Designing a minibinder for YjdB

Let us begin with a tryptophan. It sits on a beta strand of YjdB, an uncharacterized protein from Bacillus subtilis, and offers a broad aromatic ring to anything that approaches. Nearby are a phenylalanine, an arginine and some polar loops. YjdB is our target, and our binder is a helical protein of 91 residues. Every structure and binding outcome here comes from computation, and nothing has been measured.

The target's sequence is: HEINSTPTEVKNISISPTHVIKIQDYNLPLKVGETYSVKNNSATRYWTDNQKVAEVDQNGLVTAKSKGKATITLFKGTAVFGKVYVTVY

The starting binder's sequence is: MTLRELKDAILKDLRDLAAEYIAEAGEEKEEAKEVFSELVEESIGNFRDSADDYIKGGENEGLSEDEAKALMAEFEEKANQIKEDFKAALQ

Predicted starting complex, target first:
Amino acid sequence: HEINSTPTEVKNISISPTHVIKIQDYNLPLKVGETYSVKNNSATRYWTDNQKVAEVDQNGLVTAKSKGKATITLFKGTAVFGKVYVTVY
Amino acid sequence: MTLRELKDAILKDLRDLAAEYIAEAGEEKEEAKEVFSELVEESIGNFRDSADDYIKGGENEGLSEDEAKALMAEFEEKANQIKEDFKAALQ
Repeated sequence: HEINSTPTEVKNISISPTHVIKIQDYNLPLKVGETYSVKNNSATRYWTDNQKVAEVDQNGLVTAKSKGKATITLFKGTAVFGKVYVTVY
Repeated sequence: MTLRELKDAILKDLRDLAAEYIAEAGEEKEEAKEVFSELVEESIGNFRDSADDYIKGGENEGLSEDEAKALMAEFEEKANQIKEDFKAALQ
């Protein structure tokens, strides 16, 4: 390899998507009206695919609204950091 | 947060990250282009996954499957534009 470029400074691009450490996804059974915190200090955003079943706020607090299933996605920047599979009964 | 709001939030994050990479690229412009392109490609896949969850998950705030697919297409178009603008800024 003839190229003598300086090594890539990972810290200049410290949040490479190929190096994001993910949490293990898990199942979360909740009764209607229960709350549960899925907060993780590394997560920057929380999103629910089914707000009618389970809501999540910007701090990671999940509120079970009605029976059904919802998936909570935790993001770290633009990368998926983990998922929580909520079943509300 | 709705799927549309998630789309806008992730696109904003990509724009902010592009600005950070431009400010910090220094002499390693070609490497920065490659890494940011990979980030964009991963973000497209991640948003598609969220949209697929939404479509499968059902009755969330009235978006149809066609509307969710339109958001996926919009995301991909805008994310690729951010990628191309980033590469042009580092020329």

In the starting model, binder residues Met1, Leu3, Leu6, Ser50 and Tyr54 gather around that tryptophan, Trp47. Binder Leu6 and Ile10 lie against target Phe75, and binder Asp13 forms a salt bridge with target Arg45. We build each variant on the running best, which for now is this design.

Our first swap is Ala51Val, in the binder's second helix. If we make it, the binder is predicted to hold the target more strongly. Neither side chain keeps any steady contact with the target, so the contacts do not explain the gain. Val51 is carried forward.

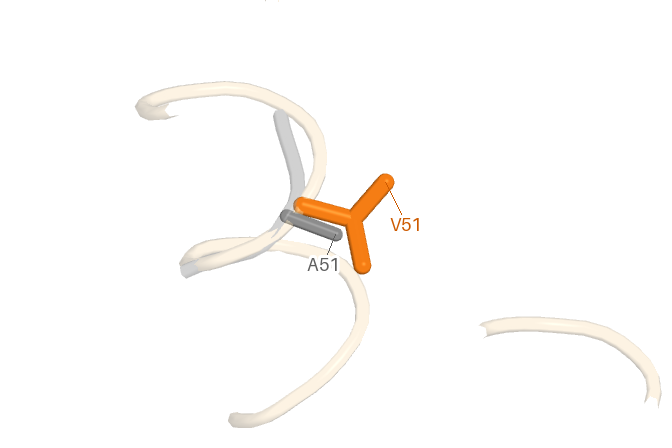
Ala51Val is shown with the old side chain in gray and the new in orange; target residues, blue in other close-ups, are too distant to draw. Only one of the repeated predictions is pictured each time, with dashes for its possible hydrogen bonds; a bond that most other predictions lack is treated as absent in the text.

Next come Leu3Arg in the first helix, with Glu31Arg and Ser50Met in the second. Compared with the running best, they are predicted to reduce affinity. Arg3 keeps the leucine's contact with target Trp47 and adds a salt bridge to target Asp49, while position 31 loses its packing against target Ile13. Met50 lies on target Thr73 and Phe75, whereas the serine touches Trp47. The binder shifts, and its Ile10, Ser43 and Asn46 lose contacts with target Thr78. Perhaps methionine is too bulky here, but we cannot separate the swaps, and we keep none.

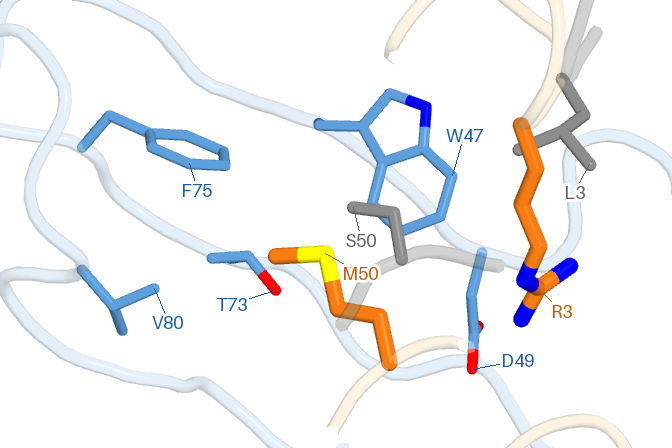
Ser50Met and Leu3Arg are shown with target Trp47, Asp49, Thr73, Phe75 and Val80.

For variant Glu28Leu, in the loop after the first helix, predicted affinity is similar to the running best. The glutamate only grazes target Lys11, while the leucine settles against target Ile13. Elsewhere, the binder's own Asp49 loses its salt bridge to target Lys83. The new hydrophobic contact brings no net benefit, so Glu28 stays.

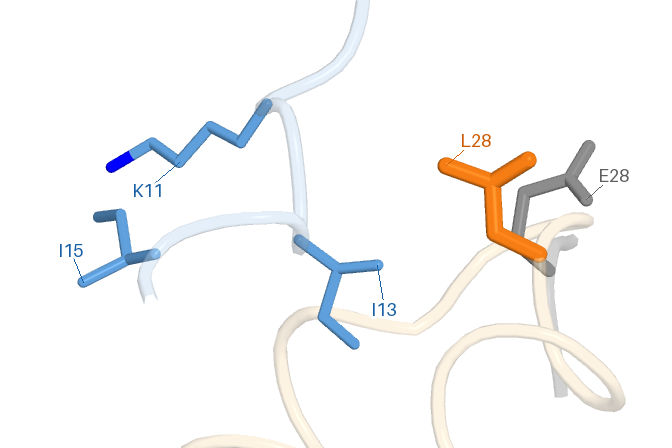
Glu28Leu is shown beside target Lys11, Ile13 and Ile15.

If we make the swap Asp13Glu in the first helix, the binder is expected to bind about as strongly as the running best. Glutamate carries the same charge one carbon farther out. It retains the bridge to target Arg45, touches target Gly77 and hydrogen bonds to the backbone of target Thr78. Either acid seems to serve, and we keep the aspartate.

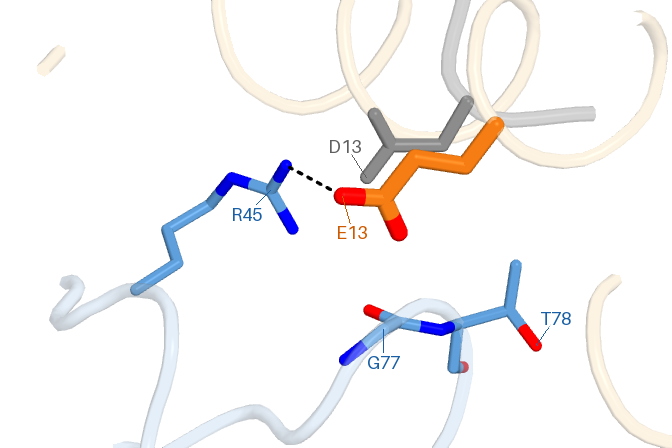
Asp13Glu is shown with target Arg45, Gly77 and Thr78.

Ser50Asp, compared with the running best, is predicted to reduce affinity sharply. The serine rests against target Trp47, but with aspartate the binder can no longer be placed reliably, so we have no new contacts to read. A likely reason is the cost of stripping water from a charged group to press it against an aromatic ring. Ser50 stays.

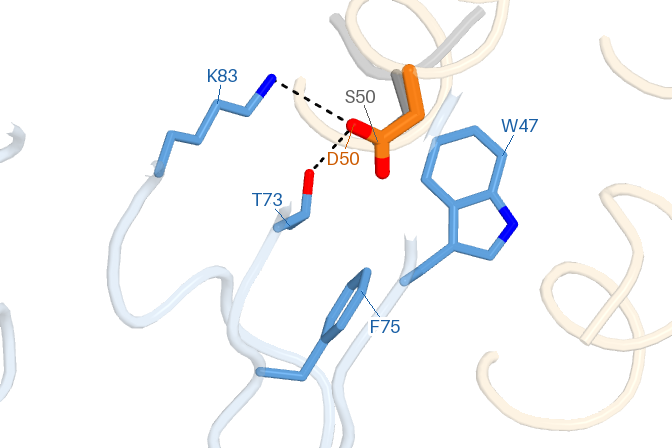
Ser50Asp is shown with target Trp47, Thr73, Phe75 and Lys83.

Now take Asp13Glu with Glu42Gly in the second helix and Glu61Ser in the loop beyond it. This variant's predicted affinity is far lower than that of the running best. Beforehand, Asp13 pairs with target Arg45, Glu42 brushes target Thr18, and Glu61 brushes target Trp47 and Gln51. Afterward, there is no trustworthy arrangement to inspect. Since Asp13Glu is tolerated alone, suspicion falls on the other swaps or the combination; glycine, for instance, often destabilizes a helix. We set the variant aside.

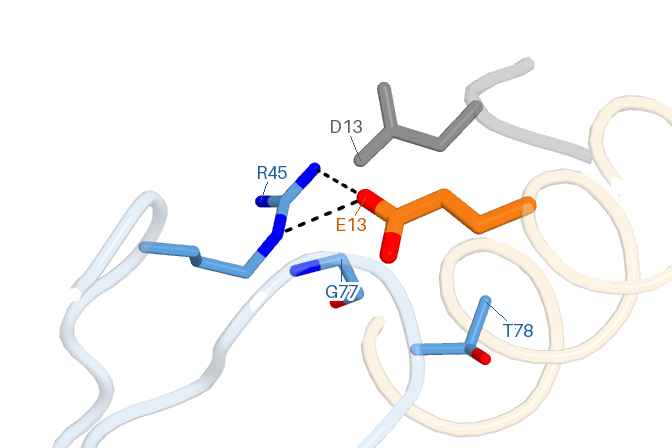
Asp13Glu, one swap of this variant, is shown with target Arg45, Gly77 and Thr78.

If we introduce Tyr21Leu in the first helix, modelled binding is about as strong as in the running best. Both side chains lean on target Ile15, which suggests that this hydrophobic contact needs no aromatic ring. New hydrogen bonds to target Asn12 and Ser16 bring no evident advantage, and Tyr21 remains.

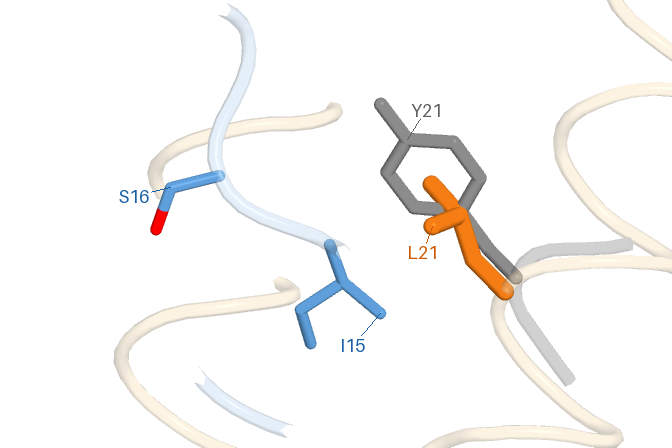
Tyr21Leu is shown next to target Ile15 and Ser16.

Now combine Tyr21Leu with Ala23Glu in the first helix and Lys69Glu in the third. Against the running best, this is predicted to reduce affinity. Leu21 still meets target Ile15, and positions 23 and 69 have no lasting target contact before or after. The first helix gains contacts along target Ile13 to Ile15, but binder Ser43 and Asn46 lose their hydrogen bonds to target Thr78. The added negative charge may be acting indirectly. We keep none of these swaps.

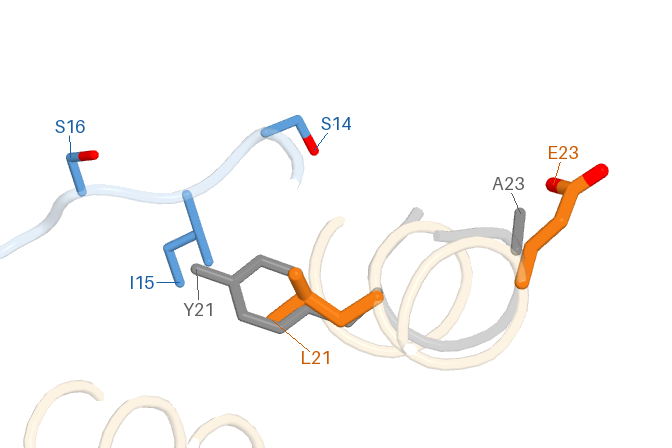
Tyr21Leu and Ala23Glu are shown with target Ser14, Ile15 and Ser16.

For variant Ser50Ala, computed affinity is similar to the running best. Alanine sits against target Trp47 as serine does, so the hydroxyl appears dispensable. The bridge from binder Asp49 to target Lys83 again disappears with no net penalty. We stay with serine.

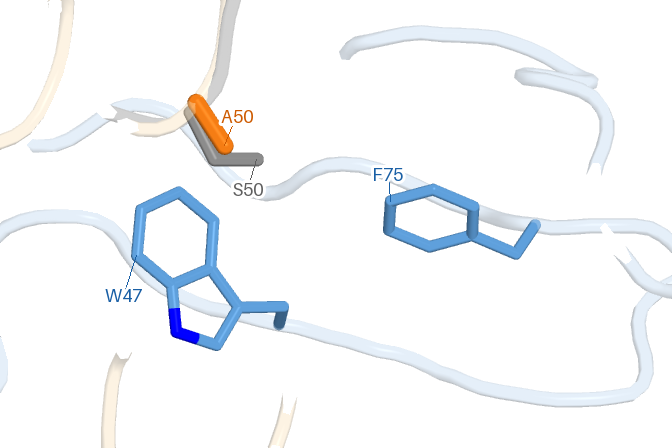
Ser50Ala is shown with target Trp47 and Phe75.

If we make Thr2Leu, near the binder's amino terminus, it is predicted to bind less strongly than the running best. Threonine skims target Trp47, and leucine merely skims Trp47 and Gln51, so the larger side chain finds little to bury itself against. Farther off, hydrogen bonds form to target Ser14, while binder Ser43 loses its bond to target Thr78 and the bridge to target Lys83 breaks. The local contacts leave the decline unexplained, and Thr2 stays.

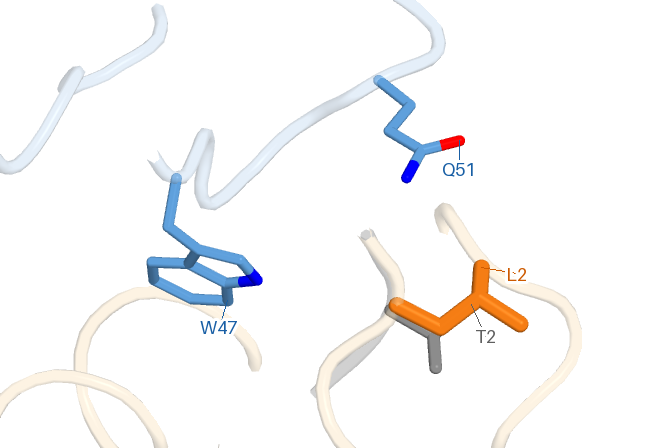
Thr2Leu is shown near target Trp47 and Gln51.

Gly57Ala, at the end of the second helix, is predicted to enhance affinity over the running best. Glycine offers a backbone hydrogen bond to target Asn50, whereas alanine nestles against target Asp49 and Asn50. Its methyl group plausibly fills a small gap, and may also steady the helix. Ala57 joins Val51 in the running best.

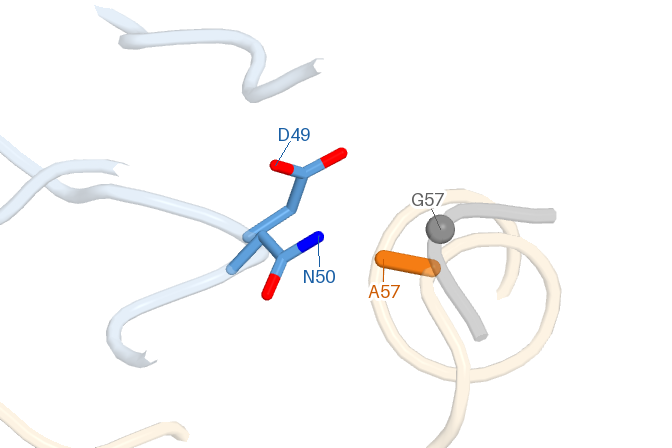
Gly57Ala is shown with target Asp49 and Asn50.

Consider Leu39Ile and Asp53Met in the second helix, with Asn60Ser in the following loop. This variant's predicted affinity is higher than that of the running best. Position 39 hardly reaches target Thr78 either way. Asp53 bridges to target Lys83 but also sits close to target Asp49, a like charge; the neutral Met53 gives up the bridge and lies against target Asp49 and Thr71. Ser60 keeps the asparagine's packing against target Asn50 and Lys52, trading a hydrogen bond to Asn50 for one to the backbone of target Gln51. Binder Met1 loses its backbone hydrogen bond to target Trp47. Relief of charge repulsion is an attractive explanation, though no variant isolates it. All three swaps are carried forward.

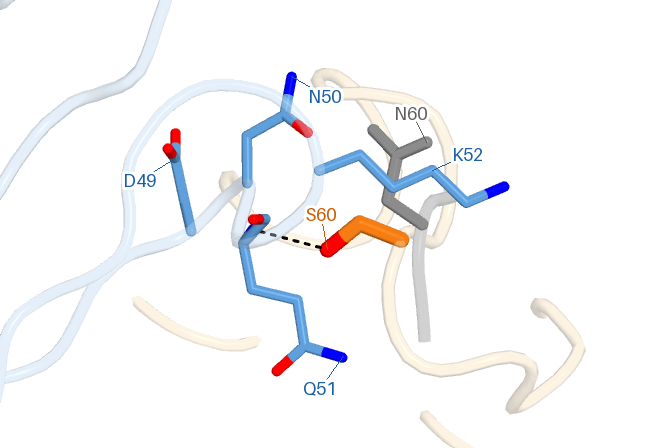
Asn60Ser is shown with target Asp49, Asn50, Gln51 and Lys52.

If we now add Leu14Tyr and Ala25His in the first helix, with Glu27Ser in the adjoining loop, the binder is expected to bind far less strongly than the running best. Tyr14 touches target Thr78 as the leucine does, and position 25 has no steady contact either way. Ser27 loses the glutamate's hydrogen bond and packing with target His1. Despite new packing elsewhere, binder Asn46 also loses its bond to the Thr78 backbone. Crowding by tyrosine or the loss at His1 could contribute. We discard all three.

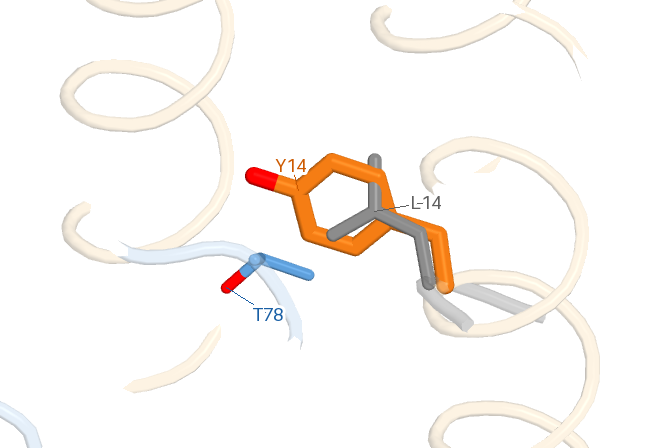
Leu14Tyr is shown beside target Thr78, with the old binder laid onto the new pose.

Returning to Ser50Ala on the updated running best, we find it is predicted to preserve affinity. Alanine again takes over the contact with target Trp47, although the binder shifts, bringing its Glu28 and Glu31 near the like charge of target Glu9. With no clear gain, Ser50 stays.

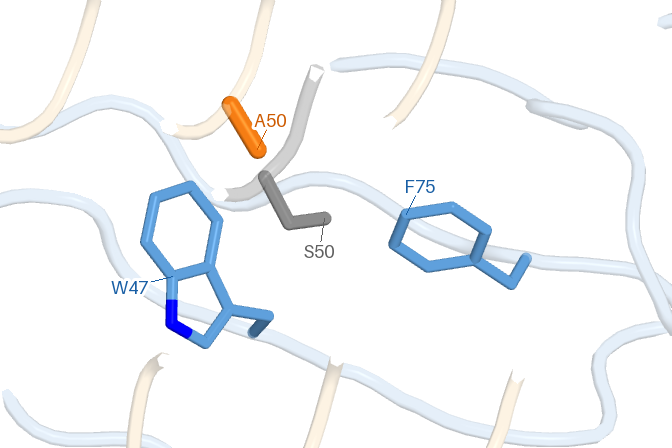
Ser50Ala is shown beside target Trp47 and Phe75.

The best design overall therefore carries Leu39Ile, Ala51Val, Asp53Met, Gly57Ala and Asn60Ser. It is predicted to bind far better than the starting design, and its interface is modelled with confidence.

Its sequence is: MTLRELKDAILKDLRDLAAEYIAEAGEEKEEAKEVFSEIVEESIGNFRDSVDMYIKAGESEGLSEDEAKALMAEFEEKANQIKEDFKAALQ

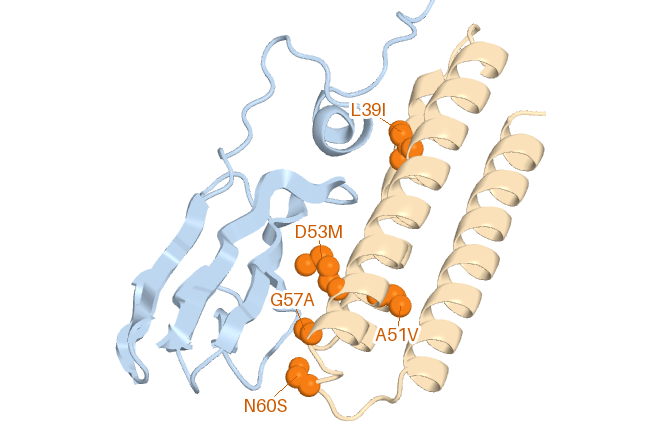
The whole final complex is shown with the target in pale blue, the binder in pale orange and the side chains that differ from the start as orange spheres.

So what does this target want? The predictions favor a hydrophobic cover for target Trp47 and Phe75, supplied by binder Leu3, Leu6, Ile10 and Tyr54, with a small, uncharged serine or alanine at position 50. Either acid at binder position 13 can pair with target Arg45. Along the target loop from Asp49 to Lys52, they favor alanine at binder position 57, along with methionine at 53 and serine at 60, a pair tested only together with Ile39. They also favor valine at binder position 51, which has no steady target contact.

The predictions argue against aspartate at binder position 50 and leucine at 2 and, less certainly, against extra bulk at 14 or 50 and glycine at 42. Extra contacts around target Ile13 to Ser16 earn no predicted gain. Give more attention to the hydrogen bond from binder Asn46 to the backbone of target Thr78, because every variant seen to lose it is predicted to bind less well.